# Substitutions in an antibody Fv directed at a PTS EIIA domain

The target is a PTS EIIA type-1 domain-containing protein: MFNLLGKKKQKVALFAPAKGRIMDISDVPDDVFSQKMMGDGIAIDPINDEIVAPCDGQIVLLAQTKHAIAMRCRGDLELLIHIGLDTVDLGGEGFVSYVGTGEMVCIGERLIGFDREFLESQGKSLITALVITNNDAKVEQIEKNISNTGGEVMLVTCK

The starting antibody Fv, numbered sequentially along each chain: VH: QVQLVQSGAEVKKPGASVKVSCKASGYTFTSYFISWVRQAPGQGLEWMGWIFPDVGLTSYNQKLQGRVTMTTDTSTSTAYMELRSLRSDDTAVYYCARPSEEGLTSLAYWGQGTLVTVSS VL: DIVMTQSPDSLAVSLGERATINCKSSQSLFDSLNQKNYLTWYQQKPGQPPKLLIYWASTRASGVPDRFSGSGSGTDFTLTISSLQAEDVAVYYCQSRDSTTFTFGQGTKLEIK

Predicted structure:
Amino acid sequence: MFNLLGKKKQKVALFAPAKGRIMDISDVPDDVFSQKMMGDGIAIDPINDEIVAPCDGQIVLLAQTKHAIAMRCRGDLELLIHIGLDTVDLGGEGFVSYVGTGEMVCIGERLIGFDREFLESQGKSLITALVITNNDAKVEQIEKNISNTGGEVMLVTCK
Amino acid sequence: QVQLVQSGAEVKKPGASVKVSCKASGYTFTSYFISWVRQAPGQGLEWMGWIFPDVGLTSYNQKLQGRVTMTTDTSTSTAYMELRSLRSDDTAVYYCARPSEEGLTSLAYWGQGTLVTVSS
Amino acid sequence: DIVMTQSPDSLAVSLGERATINCKSSQSLFDSLNQKNYLTWYQQKPGQPPKLLIYWASTRASGVPDRFSGSGSGTDFTLTISSLQAEDVAVYYCQSRDSTTFTFGQGTKLEIK
């Protein structure tokens, strides 16, 4: 696919940040995510206890309570990974970060660990969102691979 | 009952900064965006940006050229909007607003507005 | 960015008559997954903050009189006041959402003829 100058449009592969069942972001039982207020993407119902980088990039935001992390990657895409639903309420309990804001990371590098048994004991859903927060400005199309369980979950065609 | 109560009017000189507060009550502060919208005298509404208190993530109107910073203090349920390097055309009423429960694209609850006057 | 264009810029309508305000977006506001048009209408009276009238193009907000209705889909939308009342004198704004950004139309001033 080529832009108006005849150059091939950039495609960016995003990999699963957790292991588990993948769903379209619209299927998340949380209106902020399902109405795409945070951008378009997917979510994962994880079976593991850590989040890894879905691509090479730079950490641009680590939530104070460590339940969410944002990064900038190839194609100038800005990504948000949000662990669980309403997990900000835990005040940081049950989360540990392995990285900080400003750090460069490689695909598969550990970002945040979470105590899944603790979160579940507090009644929290573990559904974890991966969304492109600057979707409107940077994304022409997303091919979502919902049937994948451990590989490429999105192929993003950049504008 | 959802309420957004803003700080009082400000008079500033060009080149200064202003920080407007918006204290929220009647709902779970971290569950909804706070948008900031301004309106120059006799002019239309201009969306400035929003902040999601859950994560501190922001989205800004690029026309403000990086002069705006939005923050929150979740312990006091207060949102802040700071506009730097003020110009005379930044004279406006500044509103904070929260979306409705059903349609998160629609701003259902508005603060009373804060007049910021920038004059030499 | 989405460009939102309202027409007319102003109109004068006699009490009890029908007022029609149009809003056009530079790109479709229809979300096929949610089956919703992300188009919002506001009313603003002098000295007051805007008031939400219509969301999802055609759904009236709570407390909004039945004389207000919204219609349209995709790029073309209409706000209709079926029988204008004196308290309807205001500026009306349409507003879109483009994922994470909001855009207002320029406004339409409604006056009594």

All structures and binding changes here come from computational prediction, not from laboratory measurement.

## Heavy-chain Phe33Leu and Leu104Phe

The heavy-chain Phe33Leu, Leu104Phe variant is predicted to bind less strongly than the starting design, our first reference. In that design, heavy-chain Phe33 rests against target Met37, while heavy-chain Leu104 fits against target Asp31, Val32, Gln35 and Met37. Exchanging ring and branched side chains may spoil this fit, but the variant cannot be placed reliably, and neither substitution can be singled out. Both are dropped.

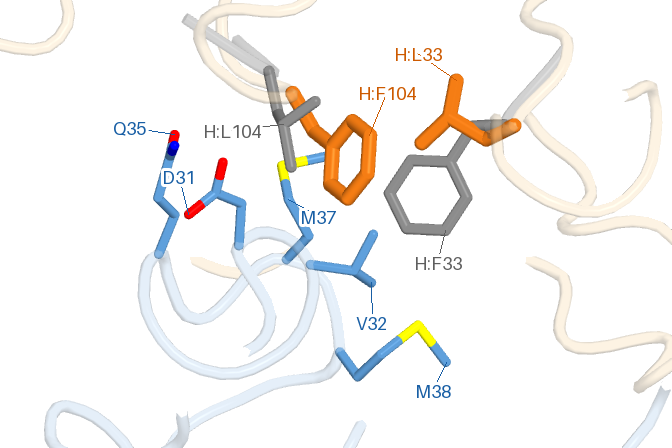
Heavy-chain Phe33Leu and Leu104Phe overlaid on the earlier pose, with old side chains gray, new ones orange, and target Asp31, Val32, Gln35, Met37 and Met38 blue. Throughout, dashed lines are the polar contacts of just the one model drawn; some don't hold up in repeat predictions, and the text doesn't count them.

## Light-chain Ser99Gly

With light-chain Ser99Gly, predicted target binding is enhanced. This CDR-L3 serine hydrogen-bonds to target Asp136 through both backbone and side chain, whereas glycine only grazes it. Elsewhere, light-chain Arg97 gains a hydrogen bond to the backbone of target Lys36, and heavy-chain Leu104 loses its backbone bond to target Gln35. Glycine's flexibility may let the loop settle more favorably. This variant becomes the reference.

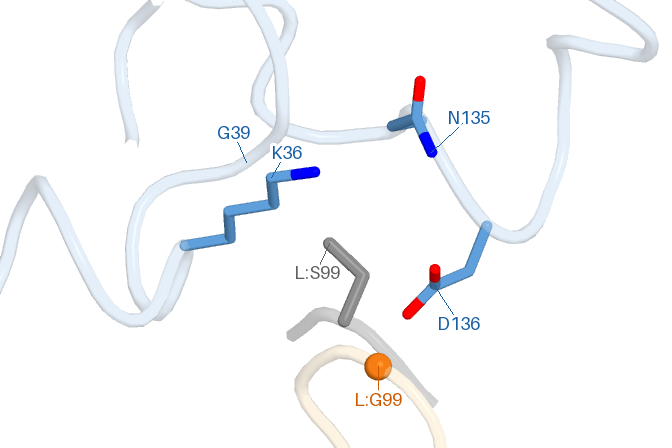
Light-chain Ser99Gly with target Lys36, Gly39, Asn135 and Asp136.

## Light-chain Arg97Gln

The sequence containing light-chain Arg97Gln is predicted to bind the target far more loosely. In the reference, this CDR-L3 arginine hydrogen-bonds to the backbone of target Gln35 and Lys36 and lies against Met37. Glutamine is shorter and uncharged, so it plausibly cannot do the same job, although no dependable pose is available to check. Arginine stays.

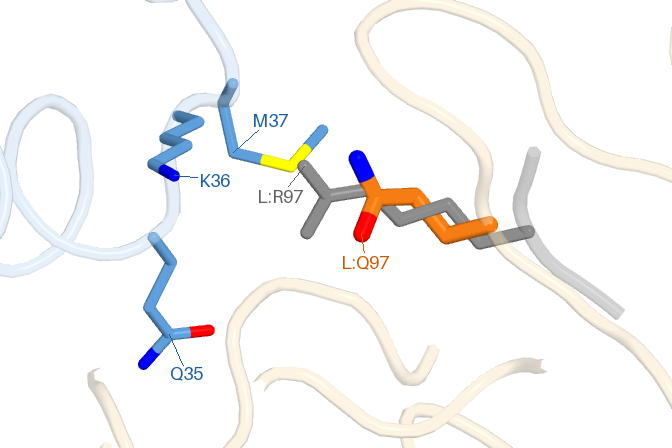
Light-chain Arg97Gln with target Gln35, Lys36 and Met37.

## Light-chain Leu33Lys

The light-chain Leu33Lys variant is expected to bind more strongly. Both side chains reach from CDR-L1 to target Ser26, so the contacts do not explain the gain. One possibility is a longer-range attraction between lysine and acidic target residues such as Asp24. The substitution joins Ser99Gly in the reference.

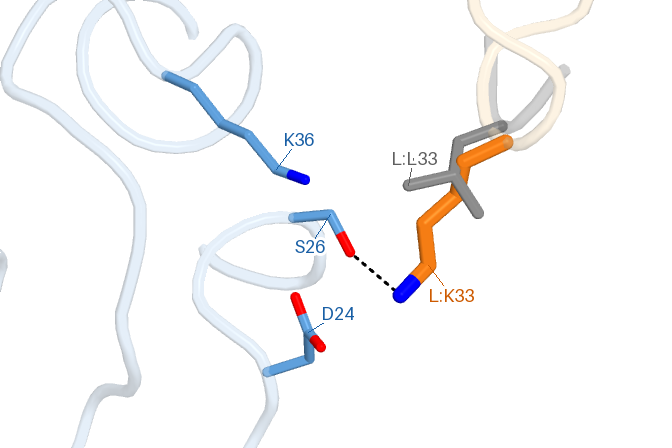
Light-chain Leu33Lys with target Asp24, Ser26 and Lys36.

## Heavy-chain Asp54Thr and light-chain Thr100Ile

With heavy-chain Asp54Thr and light-chain Thr100Ile, predicted binding is greatly diminished. Heavy-chain Asp54, in CDR-H2, hydrogen-bonds to target His67 and His82, and the backbone of light-chain Thr100 bonds to target Asp136. A carboxylate is well suited to bridging histidines, which makes its loss a reasonable suspect. However, the substitutions come together and the variant's placement is uncertain. Neither is kept.

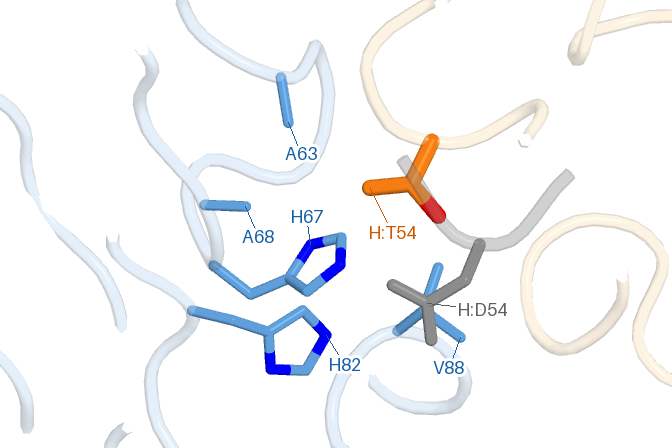
Heavy-chain Asp54Thr with target His67, Ala68, His82 and Val88.

## Light-chain Gly99Arg

The sequence containing light-chain Gly99Arg is expected to bind more loosely. Glycine only brushes target Lys36, Met37 and Asp136, while arginine presses against Asp136 and forms a salt bridge. Serine and arginine thus both engage this aspartate more than glycine does, yet fare worse. Small size or backbone freedom seems to matter more here, and the reference keeps glycine.

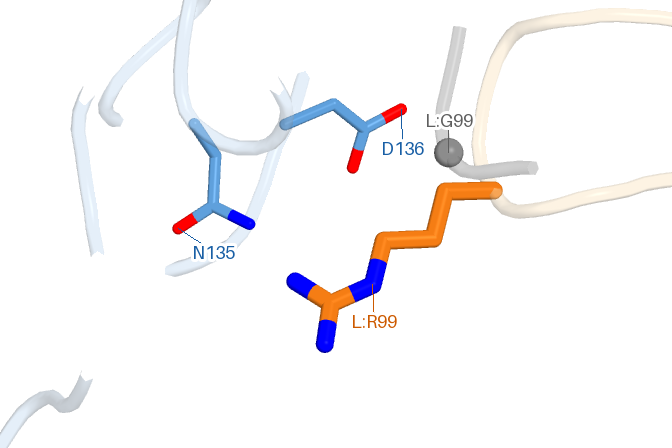
Light-chain Gly99Arg with target Asn135 and Asp136.

## Heavy-chain Phe33Ile, Leu57Lys and Glu102Lys with light-chain Arg97Lys

The variant combining heavy-chain Phe33Ile, Leu57Lys and Glu102Lys with light-chain Arg97Lys is predicted to bind about as strongly as the reference. On the heavy chain, Ile33 hardly reaches target Met37 and position 102 loses its backbone bond to target Gln35, but Lys57 retains leucine's packing against target Met38 and Thr133.

Light-chain Lys97 still bonds to the backbone of target Gln35 and touches Met37, supporting the idea that a long, positive side chain suits this site. Elsewhere, new packing against target Met37 and Leu80 may offset lost backbone bonds to His67 and Asp136. The reference is unchanged.

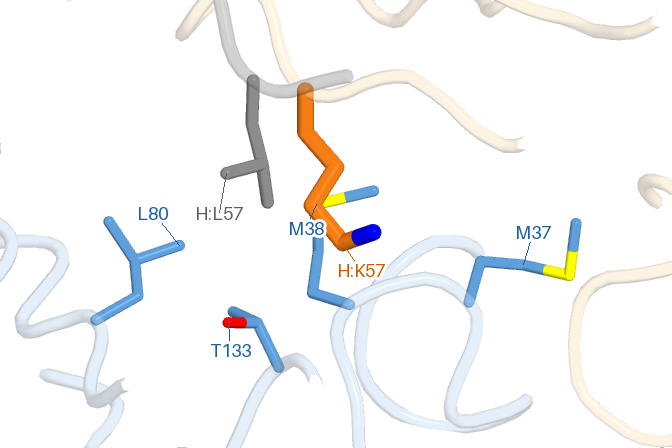
Heavy-chain Leu57Lys with target Met37, Met38, Leu80 and Thr133.

## Heavy-chain Phe52Leu

With heavy-chain Phe52Leu, computed binding is diminished. This CDR-H2 phenylalanine spans target Val32 and Met38, whereas leucine reaches only Met38. Heavy-chain Trp50 also loses contact with that methionine. A broad ring appears to cover the hydrophobic patch better, and a new hydrogen bond from heavy-chain Thr30 to target Asp89 does not make up the difference. Leucine is not adopted.

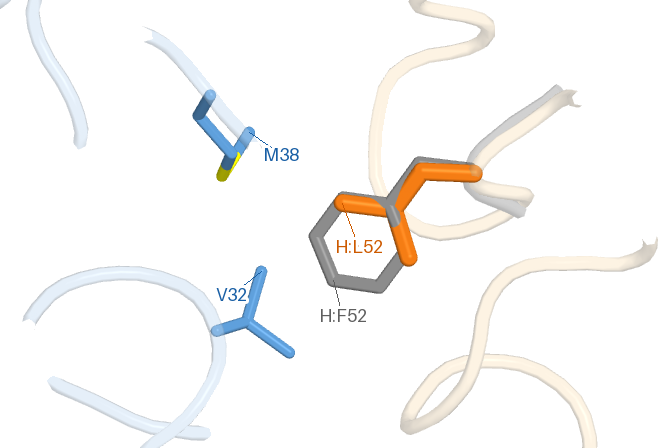
Heavy-chain Phe52Leu with target Val32 and Met38.

## Heavy-chain Leu104Phe and light-chain Gly99Arg

The sequence containing heavy-chain Leu104Phe and light-chain Gly99Arg is predicted to bind more loosely. In CDR-H3, phenylalanine keeps leucine's contacts with target Asp31 and Val32 but gives up Gln35 and Met37. The arginine again pairs with target Asp136, while light-chain Thr100 loses its backbone bond to that residue. Since Gly99Arg is unfavorable alone, the cost of phenylalanine remains uncertain. The reference stands.

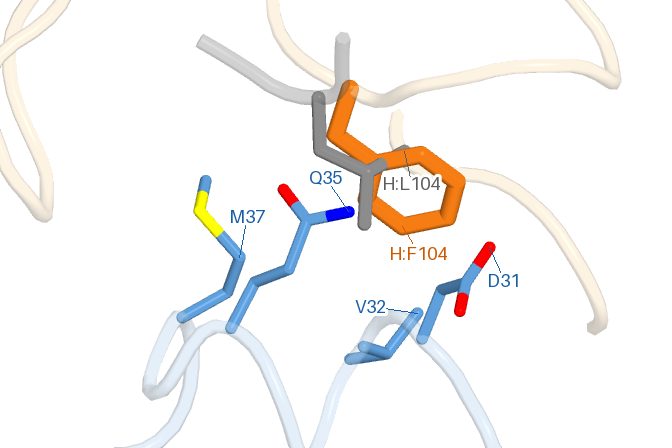
Heavy-chain Leu104Phe with target Asp31, Val32, Gln35 and Met37.

## Heavy-chain Phe52Tyr and light-chain Asp98Leu

The heavy-chain Phe52Tyr, light-chain Asp98Leu variant is predicted to bind more strongly. Tyrosine preserves the aromatic packing against target Val32 and Met38. In CDR-L3, an aspartate lying close to target Asp136 gives way to a neutral leucine that scarcely meets it. Relief of charge repulsion is a plausible explanation, though neither substitution is tested alone. Although heavy-chain Leu104 loses contact with target Met37, both substitutions enter the reference.

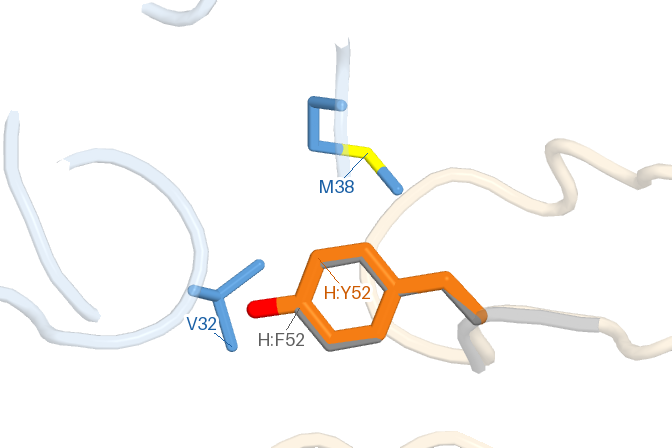
Heavy-chain Phe52Tyr with target Val32 and Met38.

## Light-chain Asp31Ser

With light-chain Asp31Ser, predicted binding is diminished. Neither residue makes a lasting target contact from this CDR-L1 position. Nearby, light-chain Lys33 loses its packing against target Ser26, although contacts with target Met37 and Asp136 appear elsewhere. The aspartate may act indirectly by shaping its loop, and it is retained.

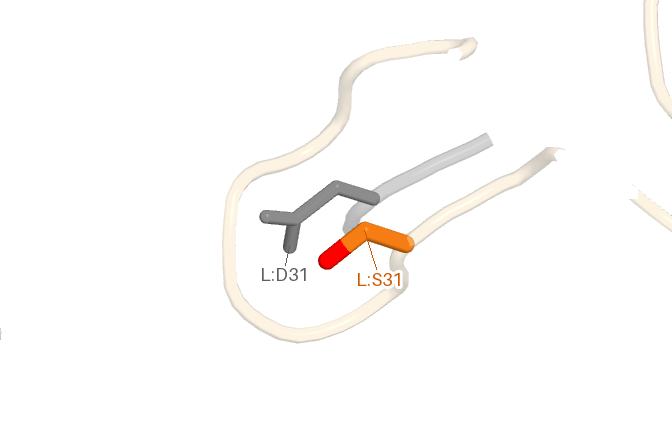
Light-chain Asp31Ser, with no target residue near enough to show.

## Heavy-chain Ser31Ala

The sequence containing heavy-chain Ser31Ala is expected to bind with roughly unchanged tightness. Serine and alanine both just skim target Val32 from CDR-H1, suggesting that the hydroxyl contributes little. The reference stays as it is.

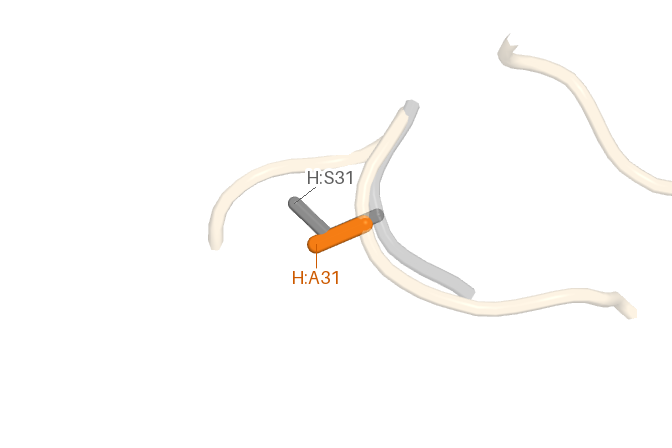
Heavy-chain Ser31Ala, with no target residue near enough to show.

## Heavy-chain Thr30Asn, Phe33Met and Thr105Phe with light-chain Leu98His

The variant combining heavy-chain Thr30Asn, Phe33Met and Thr105Phe with light-chain Leu98His is predicted to bind less strongly. On the heavy chain, Asn30 keeps the contact with target Val88, but Met33 meets only target Met37, where the reference's phenylalanine also covers Met38. Heavy-chain position 105 trades a marginal contact with target Met37 for one with Gln35, and light-chain His98 finds no consistent partner. Reduced methionine coverage may contribute, but the effects cannot be separated. None is carried forward.

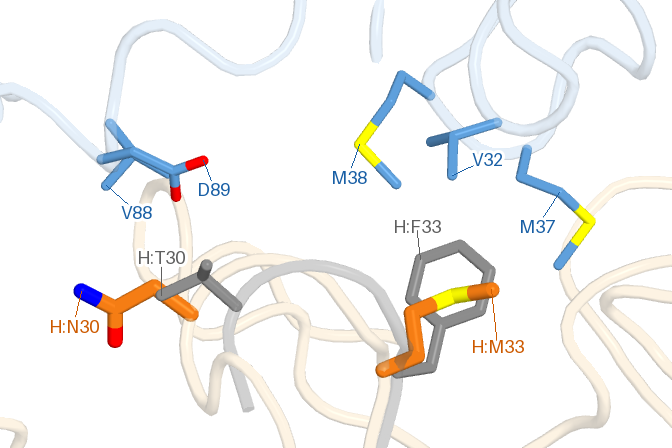
Heavy-chain Phe33Met and Thr30Asn with target Val32, Met37, Met38, Val88 and Asp89.

## Heavy-chain Ser31Lys and Glu101Gly with light-chain Tyr38Arg and Phe102Tyr

With heavy-chain Ser31Lys and Glu101Gly plus light-chain Tyr38Arg and Phe102Tyr, predicted binding is enhanced. Heavy-chain Lys31 forms salt bridges with target Asp30 and Asp86, which neither serine nor alanine can offer. Heavy-chain position 101 remains at the fringe of target Asp31, light-chain position 38 still has no stable target contact, and light-chain Tyr102 largely loses phenylalanine's packing against target Met37.

Elsewhere on the light chain, Lys33 gains a hydrogen bond to the backbone of target Ser26, Thr100 meets target Met37, and Arg97 exchanges its bonds to the target backbone for one to the Gln35 side chain. The salt bridges are an attractive explanation, but no variant isolates them. All four substitutions are kept.

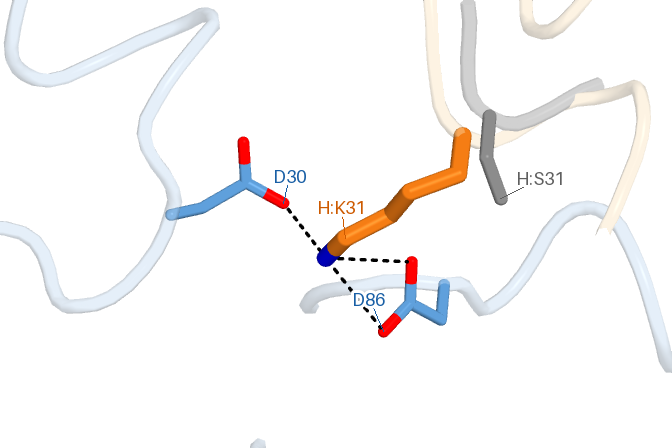
Heavy-chain Ser31Lys with target Asp30 and Asp86.

## The resulting design

This last variant is the best overall, with a confidently modelled interface and far better predicted binding than the start. It carries heavy-chain Ser31Lys, Phe52Tyr and Glu101Gly, and light-chain Leu33Lys, Tyr38Arg, Asp98Leu, Ser99Gly and Phe102Tyr.

Its sequence: VH: QVQLVQSGAEVKKPGASVKVSCKASGYTFTKYFISWVRQAPGQGLEWMGWIYPDVGLTSYNQKLQGRVTMTTDTSTSTAYMELRSLRSDDTAVYYCARPSGEGLTSLAYWGQGTLVTVSS VL: DIVMTQSPDSLAVSLGERATINCKSSQSLFDSKNQKNRLTWYQQKPGQPPKLLIYWASTRASGVPDRFSGSGSGTDFTLTISSLQAEDVAVYYCQSRLGTTYTFGQGTKLEIK

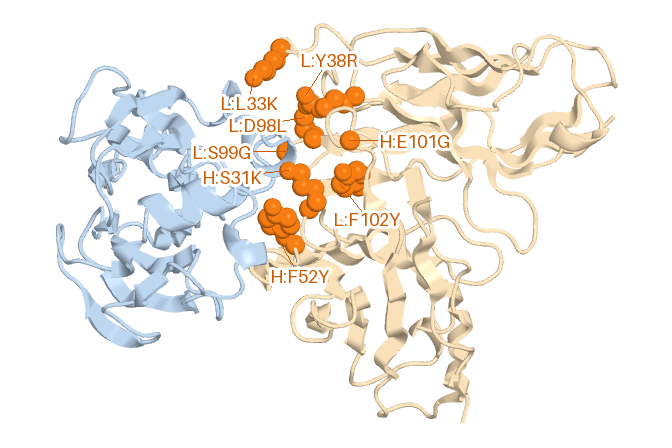
The whole final complex, with the target pale blue, the binder pale orange and side chains that differ from the start as orange spheres.

## What this target wants from a binder

The predictions favor hydrophobic cover over target Val32, Met37 and Met38. Heavy-chain Phe33, Trp50, Tyr52, Leu57 and Leu104 supply it, and the case for an aromatic ring is clearest at position 52.

Around that patch, they favor well-placed polar groups: heavy-chain Asp54 against target His67 and His82, a long, positive side chain at light-chain 97 beside target Gln35, and lysine at light-chain 33 beside target Ser26. Lysine at heavy-chain 31, facing target Asp30 and Asp86, and leucine in place of aspartate at light-chain 98 also look useful, though both appear only alongside other substitutions.

They argue against leucine at heavy-chain 52, glutamine at light-chain 97 and serine at light-chain 31, even though that last position has no steady hold on the target. At light-chain 99 they prefer glycine to serine or arginine, so an extra hydrogen bond or salt bridge does not by itself mean better predicted binding.